# Antibody substitutions against a Chloroflexota ester cyclase

The target was an ester cyclase from Chloroflexota: MAPGRGRKMSKENKDIVRRFLTELQNNKNLEIINELVSDDFVGHTAEIRGTAELKKVVGDNLSAFPVATITIEAQASEDDLVFTRYTTEGVHEGVYRGVAPTMEPVSYTVDTIHHLAGGKITEGWRIVDRLDIVHQIGAVT

The starting antibody Fv, with heavy (H:) and light (L:) chains each numbered sequentially: VH: QVQLVQSGAEVKKPGASVKVSCETSGYTFTDYGISWVRQAPGHGLEWMGWIYPDNGETNYAQKLQGRVTMTTDTSTSTAYMELRSLRSDDTAVYYCARIKGLFMALDYWGQGTLVTVSS VL: DIQMTQSPSSVSASVGDRVTITCRASQGIRVFLAWFQHKPGKAPKLLIYAAKKLQSGVPSRFSGSGSGTDFTLTISSLQPEDFATYYCQQNYDDRFTFGQGTRLEIK

Here is the predicted structure of the unmutated complex.
């Protein structure tokens, strides 16, 4: 195997996911989905099919926390999978899961797995502790 | 583990310049900002400015506009602060600190660099 | 520029006391406020960010409250290591402005 070839493909996939997450979350650029996500995308955690549903789900989250920023804490890759842990920070300024805006600051960890093919994201898994978010905005004790 | 390590103490004459370095490790340098803060003897903390290494964007305190330049070298994960036309009231301990996230938390700090300006 | 005014300038207290320090912004800054502890010869240490979020590794006896223009740092039961100078700092306008500091001394 030529030196660095396997590392180049792995780094490229990590860079694609990093760009996807930062453009989407930090720049609120929903159109990045058209560029980096496959039309036949499957989001397993929320049973999302296709880019239109993905845009709607992401858009709803951005509406709840319109002033929000992610910080990528770690990434790893194996084959065509990219694992990303990031921290989201925001202010609760929109409706979140039926809770009216509280103006409370939130900070929470998100873990994602993305599968890539041909330089595009084809599948995703997203894990977040939603009860922690609801606690931070003061909707439960 | 996140570390910010600053260059050593400096003694300068009025009118000179000083350039303080802040070498970072343990995190992705281009994902965070760097803020510079100083404290003169008998005074509180004074913000000087910040730089974001990813695009080179800077913001300087109005008091220091025209005298300060902040730069980075991403190949060495190092931030620099240069203060020109030094005066005796620029004698201070100079700190670098990492800026994290939306709330711009200054979560990790360098050890400080004493700059003494005397004739 | 946004100015930050702390009260009191100094406070004398005993181990075990509850201490409050206030910080007022010259205009609304929402929750974009941090609190720092600073001891001679050491770098400042972040205690609280976003007005009320406790920084990792900071003891739970420290708490922050407030939004808009009026903010409070509370130490619920002073420990010997808490005697220091405390600063508030706003970052609402993408500039950082520190308060003048509050010196907390052993009575």
């Amino acid at each position: 195997m030529a030196p660095g070839r396997g590392r180049k493909m792995s780094k490229e996939n990590k860079d694609i996911v990093r760009r996807f997450l930062t453009e989407l979350q930090n720049n609120k650029n929903l159109e990045i989905i058209n560029e980096l996500v496959s039309d036949d995308f499957v989001g397993h955690t929320a049973e999302i099919r296709g880019t239109a549903e993905l845009k709607k789900v992401v858009g709803d989250n951005l509406s709840a926390f319109p002033v929000a920023t992610i910080t990528i804490e770690a990434q790893a890759s194996e084959d065509d999978l990219v694992f990303t842990r990031y921290t989201t920070e925001g202010v609760h300024e929109g409706v979140y899961r039926g809770v009216a805006p509280t103006m409370e600051p939130v900070s929470y960890t998100v873990d994602t797995i993305h599968h890539l093919a041909g330089g595009k994201i084809t599948e995703g898994w997203r894990i977040v502790d939603r009860l922690d978010i609801v606690h931070q905005i003061g909707a439960v004790t | 583990q996140v570390q910010l390590v600053q260059s050593g103490a400096e003694v300068k004459k009025p009118g000179a310049s000083v350039k303080v370095s802040c070498e970072t490790s343990g995190y992705t340098f281009t994902d965070y900002g760097i803020s510079w803060v100083r404290q003169a003897p008998g005074h509180g903390l004074e913000w000087m400015g910040w730089i974001y290494p990813d695009n080179g964007e800077t913001n300087y305190a109005q008091k220091l506009q025209g005298r300060v330049t902040m730069t980075t070298d991403t190949s060495t994960s190092t931030a620099y602060m240069e203060l020109r036309s030094l005066r005796s009231d620029d004698t201070a301990v100079y700190y670098c600190a990492r800026i994290k996230g939306l709330f711009m938390a200054l979560d990790y700090w360098g050890q400080g660099t004493l700059v003494t300006v005397s004739s | 520029d946004i100015q930050m005014t702390q009260s009191p300038s100094s406070v004398s207290a005993s181990v075990g006391d509850r201490v409050t320090i206030t910080c007022r912004a010259s205009q609304g800054i929402r929750v974009f406020l941090a609190w720092f502890q600073h001891k001679p010869g050491k770098a400042p240490k972040l205690l609280i960010y976003a007005a009320k979020k406790l920084q990792s590794g900071v003891p739970s006896r420290f708490s922050g409250s407030g939004s808009g223009t009026d903010f409070t740092l509370t130490i619920s039961s002073l420990q010997p290591e808490d005697f220091a100078t405390y600063y508030c700092q706003q970052n609402y306008d993408d500039r950082f402005t520190f308060g003048q500091g509050t010196r907390l001394e052993i009575k």

Every structure and binding outcome here came from prediction rather than measurement.

## 1. H:D31K

In CDR-H1, H:Asp31 formed a salt bridge with target Arg18. With H:D31K installed, the antibody was predicted to be a far inferior binder, and the starting design remained the incumbent, or best so far. The mutant could not be placed reliably on the target. Lysine probably turned an attraction between opposite charges into a repulsion.

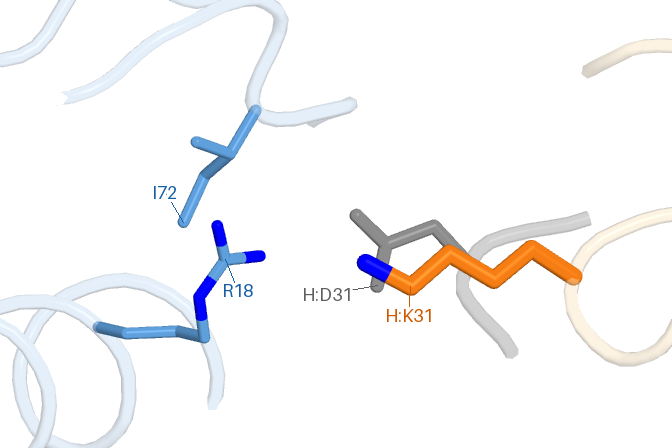
H:D31K with target Arg18 and Ile72, showing the old side chain in gray, the new one in orange and target residues in blue. In every panel, a dashed line is a polar contact in that particular model; the text goes by what most predictions agree on, which may be fewer bonds.

## 2. H:T28I and H:K100Y

H:Thr28 in CDR-H1 had no stable target contact, while H:Lys100 in CDR-H3 formed a salt bridge with target Glu73. Together, the substitutions strengthened predicted binding, and both were carried forward.

H:Ile28 grazed target Arg18. H:Tyr100 lay against the target's strand residues Thr71, Glu73 and Glu89 and hydrogen-bonded to Glu73. A tyrosine can cover a sheet with its ring while keeping a polar link, which may have outweighed the lost salt bridge, although neither substitution was tested alone.

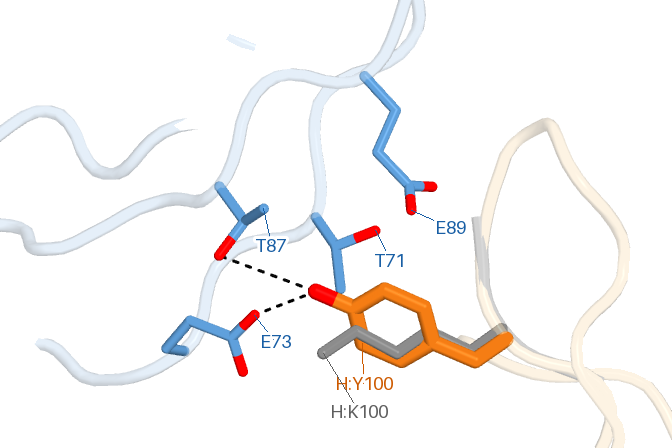
H:K100Y with target Thr71, Glu73, Thr87 and Glu89.

## 3. H:L102N

H:Leu102 in CDR-H3 rested against target Val67, Glu89 and Gly90, and its backbone hydrogen-bonded to Glu89. The mutant's computed affinity was lower than the incumbent's, so leucine stayed.

H:Asn102 kept the backbone bond and the packing with target Glu89, and added hydrogen bonds to the backbones of Val67 and Glu89. H:Phe103 picked up target Gly90. The new bonds apparently did not repay the loss of leucine's packing and the cost of stripping water from an amide.

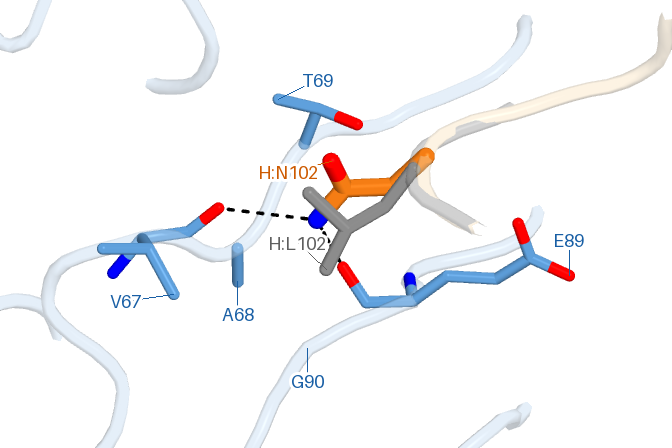
H:L102N with target Val67, Ala68, Thr69, Glu89 and Gly90.

## 4. L:R30F

L:Arg30 in CDR-L1 made a salt bridge with Glu93 in a target loop. Against the incumbent, L:R30F was predicted to leave a much poorer binder and was dropped. No dependable bound arrangement emerged. Phenylalanine cannot pair with a carboxylate, so losing the charge was the likely cause.

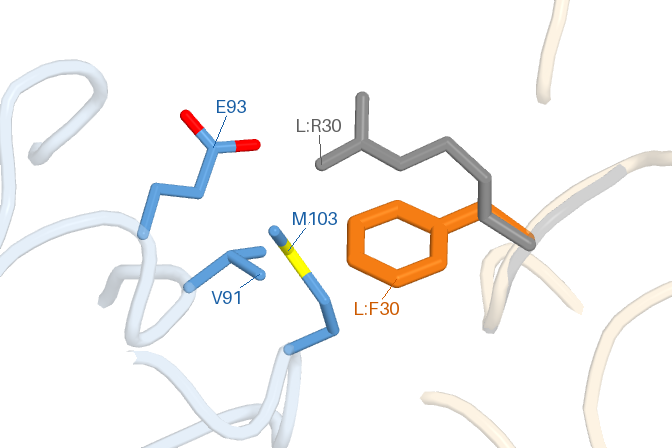
L:R30F overlaid on the incumbent's pose, with target Val91, Glu93 and Met103.

## 5. H:I28S and L:Y49I

H:Ile28 only brushed target Arg18, and the framework residue L:Tyr49 lightly touched target Glu89 and Ser107. With both substitutions installed, the antibody was expected to bind far less well, and neither was kept. Its position on the target was uncertain. Such faint contacts did not explain so large a loss; the tyrosine may have supported neighbouring loops, but the two effects could not be separated.

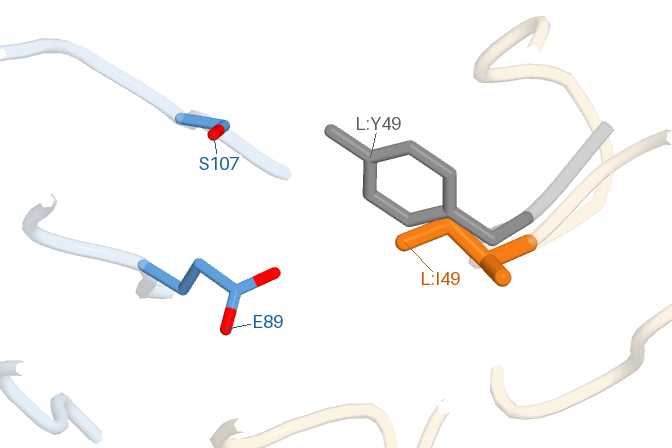
L:Y49I with target Glu89 and Ser107.

## 6. L:A50Q

L:Ala50 in CDR-L2 sat against target Pro105. Glutamine here greatly weakened modelled binding, so alanine remained. There was no trustworthy complex to inspect, but a long polar side chain plausibly could not fit where a methyl group had met the proline ring.

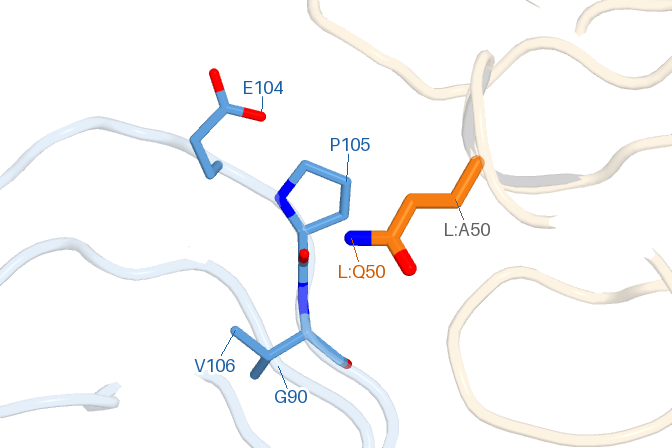
L:A50Q overlaid on the incumbent's pose, with target Gly90, Glu104, Pro105 and Val106.

## 7. H:Y100T and H:F103V

In CDR-H3, H:Tyr100 covered target Thr71, Glu73 and Glu89, with a hydrogen bond to Glu73, while H:Phe103 covered target Glu89, Val91 and Pro105. The mutant's predicted affinity was far below the incumbent's, and it was discarded. No binding mode was clearly defined. Short, branched side chains probably could not span the surface the two rings had covered, though either substitution might have dominated.

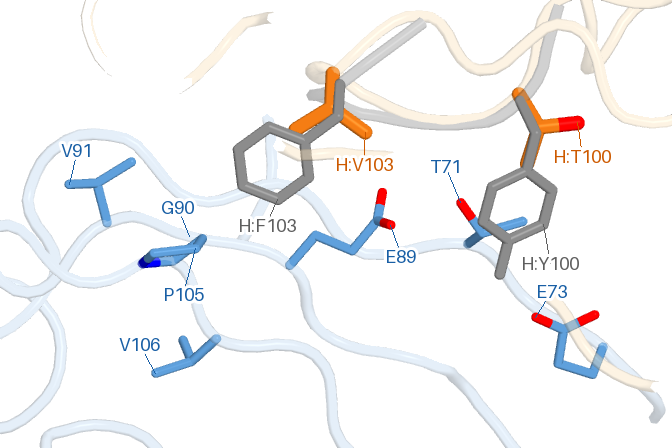
H:Y100T and H:F103V overlaid on the incumbent's pose, with target Thr71, Glu73, Glu89, Val91 and Pro105 among the residues drawn.

## 8. H:F103W

This substitution enlarged the ring that lay on target Glu89, Val91 and Pro105. It was predicted to make a much poorer binder than the incumbent, so H:Phe103 stayed. The mutant had no reliable placement. Since tryptophan is also aromatic, the result suggested that size and shape mattered here.

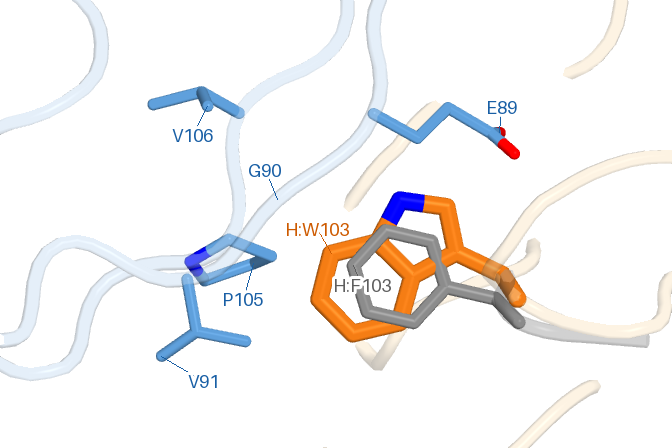
H:F103W overlaid on the incumbent's pose, with target Glu89, Gly90, Val91, Pro105 and Val106.

## 9. H:A105K and L:Y92D

Neither H:Ala105 in CDR-H3 nor L:Tyr92 in CDR-L3 touched the target consistently. With both replaced, the antibody was predicted to be a superior binder and became the incumbent.

Neither new residue made a steady contact either, so direct interactions did not explain the gain. Altered loop shape or longer-range electrostatics could have contributed, through either substitution.

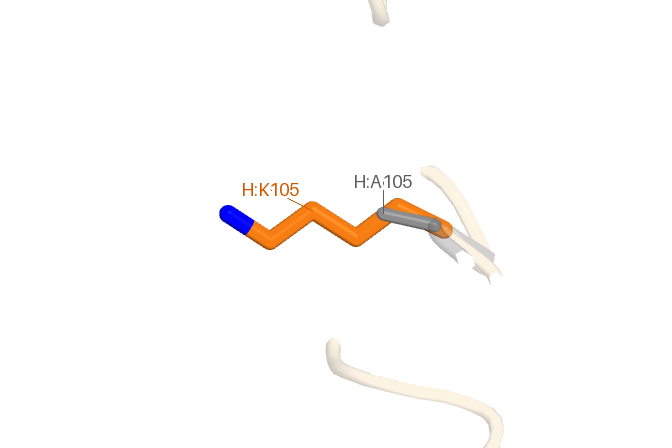
H:A105K, with no target residue near enough to draw.

## 10. H:Y100F and H:L102V

H:Tyr100 still lay on target Thr71, Glu73 and Glu89, and now hydrogen-bonded to both Glu73 and Thr87. H:Leu102 contacted target Val67, Glu89 and Gly90. The pair of substitutions sharply weakened computed binding and was rejected.

The resulting complex was too uncertain to read. Both changes looked conservative, yet one removed a hydrogen-bonding hydroxyl and the other shortened a packing side chain. Either or both could have accounted for the loss.

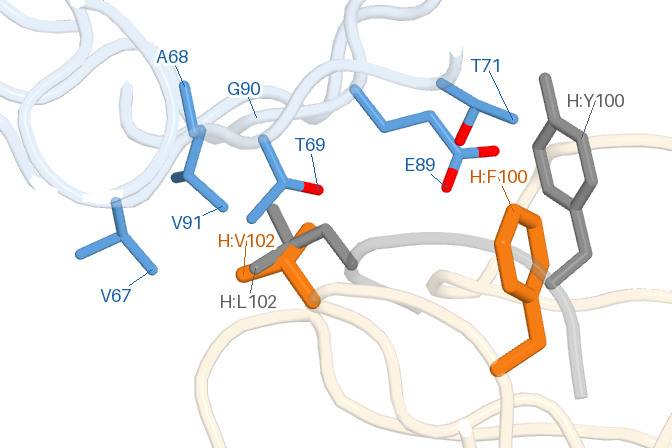
H:Y100F and H:L102V with target residues including Val67, Thr71, Glu89 and Gly90.

## 11. H:I28L and H:Y32F

In CDR-H1, H:Ile28 skimmed target Arg18 and H:Tyr32 leaned on target Thr71. The mutant's expected affinity was about the same as the incumbent's, and neither substitution was adopted.

H:Leu28 packed more fully against target Arg18, and H:Phe32 preserved the contact with target Thr71. The ring at H:32 thus seemed to serve without its hydroxyl, unless the two changes offset each other.

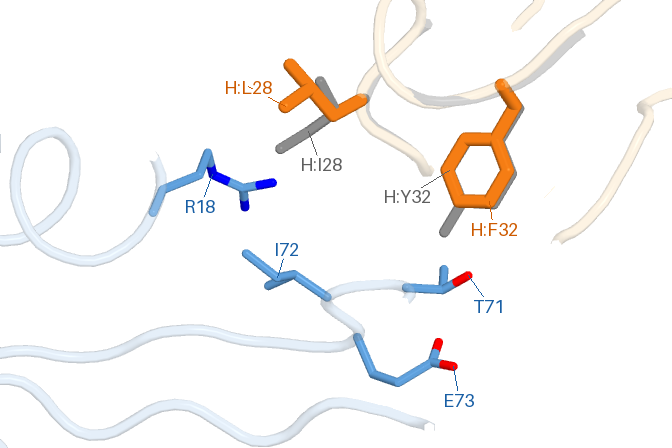
H:I28L and H:Y32F with target Arg18, Thr71, Ile72 and Glu73.

## 12. H:G101N

H:Gly101 in CDR-H3 made only glancing contact with target Thr71 and Glu89. Against the incumbent, H:G101N was predicted to leave a far poorer binder, so glycine stayed.

Yet H:Asn101 packed against target Thr69 and Glu89 and hydrogen-bonded to Thr71. Target Glu89 also gained a hydrogen bond from the H:Phe103 backbone and a salt bridge with H:Lys105. These added contacts did not explain the loss. Glycine may have allowed a backbone shape or close approach that asparagine strained.

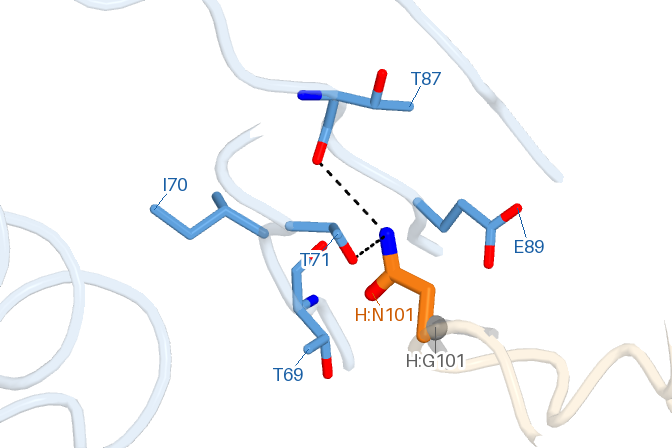
H:G101N with target Thr69, Ile70, Thr71, Thr87 and Glu89.

## 13. H:I28T and L:K53R

H:Ile28, here returned to threonine, had just reached target Arg18. L:Lys53 in CDR-L2 lay along target Pro105 and Val106, hydrogen-bonding to the Pro105 backbone and to Gln136. With both substitutions installed, the antibody was modelled as a far inferior binder, and the incumbent stood.

H:Thr28 had no lasting contact. L:Arg53 touched target Pro105 and Gln136 but made neither hydrogen bond and lost Val106. Its broad guanidinium group may have fitted poorly despite the conserved charge, though the reversion could also have contributed.

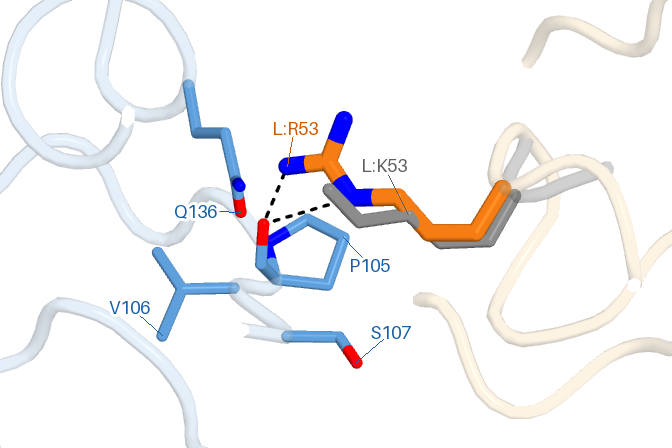
L:K53R with target Pro105, Val106, Ser107 and Gln136.

## 14. L:F96L

L:Phe96 in CDR-L3 had no persistent contact with the target. Leucine here strengthened predicted binding and was carried forward.

L:Leu96 made no steady contact either. Elsewhere, H:Lys105 gained a salt bridge with target Glu89, while L:Lys53 gained packing against target Ser107 and lost its hydrogen bond to the Pro105 backbone. Position L:96 typically lies between the antibody chains, so a smaller residue may have let the loops settle differently.

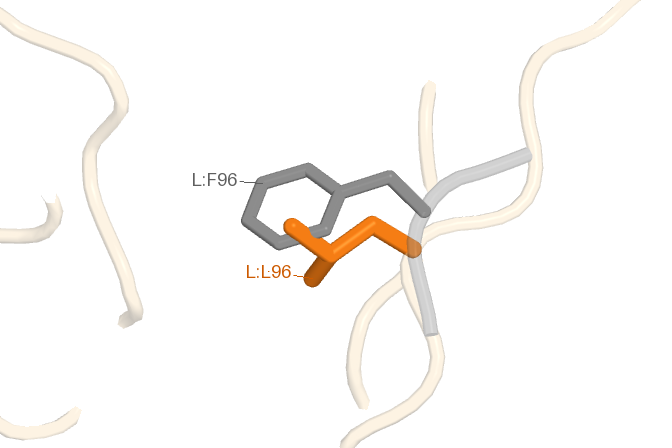
L:F96L, with no target residue close enough to show.

## 15. H:D31E and L:Y49N

H:Asp31 was paired with target Arg18, and L:Tyr49 grazed target Glu89 and Ser107. The mutant's computed affinity was lower than the incumbent's, so both substitutions were dropped.

H:Glu31 kept the salt bridge and added packing against target Arg18, while L:Asn49 brushed only Glu89. However, H:Lys105 lost its bridge to target Glu89, and L:Lys53 lost target Val106 and Ser107. Both mutants lacking L:Tyr49 had fared worse, consistent with a supporting role for its ring, but each carried a second substitution.

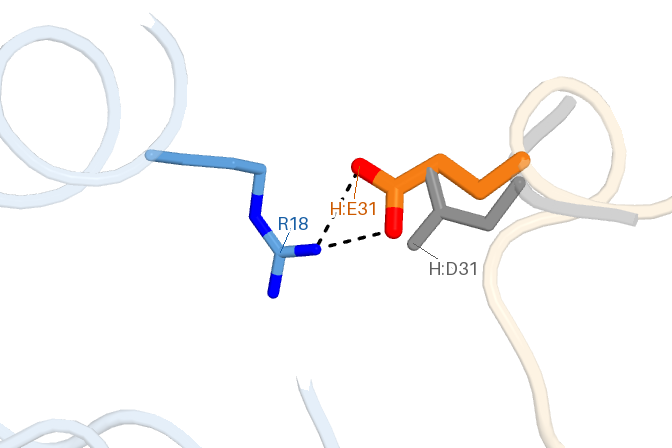
H:D31E with target Arg18.

## 16. H:M104L

H:Met104 in CDR-H3 made no regular target contact. Against the incumbent, H:M104L was predicted to leave binding essentially unchanged, and methionine was retained. H:Leu104 likewise lacked a steady contact, and L:Lys53 lost its packing against target Ser107. The position seemed to tolerate either hydrophobic side chain.

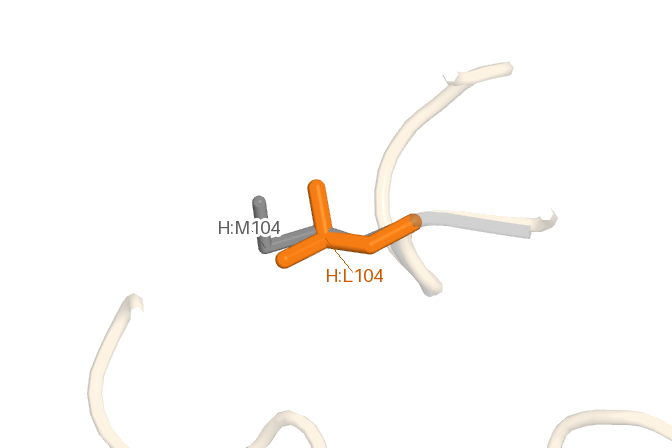
H:M104L, with no target residue within drawing range.

## The final design and what the predictions favored

The best design carried H:T28I, H:K100Y, H:A105K, L:Y92D and L:F96L. It had a confidently modelled interface and was predicted to bind far better than the starting antibody.

Its sequence was: VH: QVQLVQSGAEVKKPGASVKVSCETSGYIFTDYGISWVRQAPGHGLEWMGWIYPDNGETNYAQKLQGRVTMTTDTSTSTAYMELRSLRSDDTAVYYCARIYGLFMKLDYWGQGTLVTVSS VL: DIQMTQSPSSVSASVGDRVTITCRASQGIRVFLAWFQHKPGKAPKLLIYAAKKLQSGVPSRFSGSGSGTDFTLTISSLQPEDFATYYCQQNDDDRLTFGQGTRLEIK

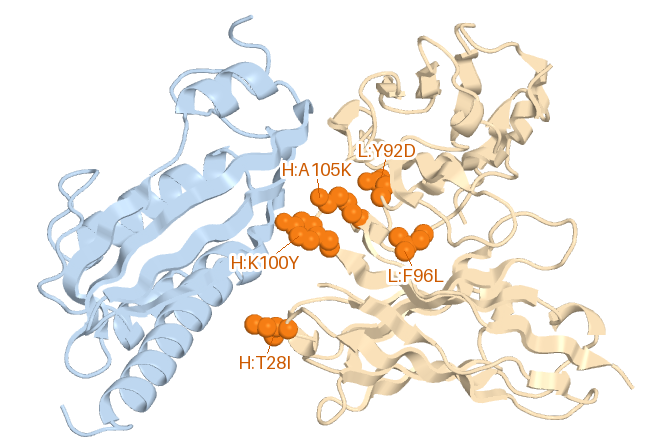
The whole final complex, with the target in pale blue, the binder in pale orange and side chains differing from the start as orange spheres.

The predictions favored a CDR-H3 fitted closely to the target's strands. H:Tyr100 supplied a ring for target Thr71 and Glu89 and hydrogen bonds to Glu73 and Thr87. Next came a glycine at H:101, followed by hydrophobic H:Leu102 and H:Phe103, which covered target Val67, Glu89, Gly90, Val91 and Pro105. H:Tyr32 added a ring against target Thr71, and L:Phe32 one against Val91. Target Pro105 was surrounded by L:Val31, a small L:Ala50, L:Lys52 and L:Lys53, the last also hydrogen-bonding to target Gln136.

They also favored complementary charges: H:Asp31 for target Arg18, and L:Arg30, L:Lys52 and H:Lys105 for target Glu93, Glu104 and Glu89, respectively. Leucine was preferred to phenylalanine at L:96, apparently through an indirect effect.

The predictions argued against a positive charge at H:31, phenylalanine at L:30, asparagine at H:101 or H:102, and extra bulk at L:50 or H:103. Replacing H:Tyr100, L:Tyr49 or L:Lys53, or shrinking H:Leu102 or H:Phe103 to valine, also looked unfavorable, though that evidence came only from double mutants. Extra contacts alone did not guarantee better predicted binding.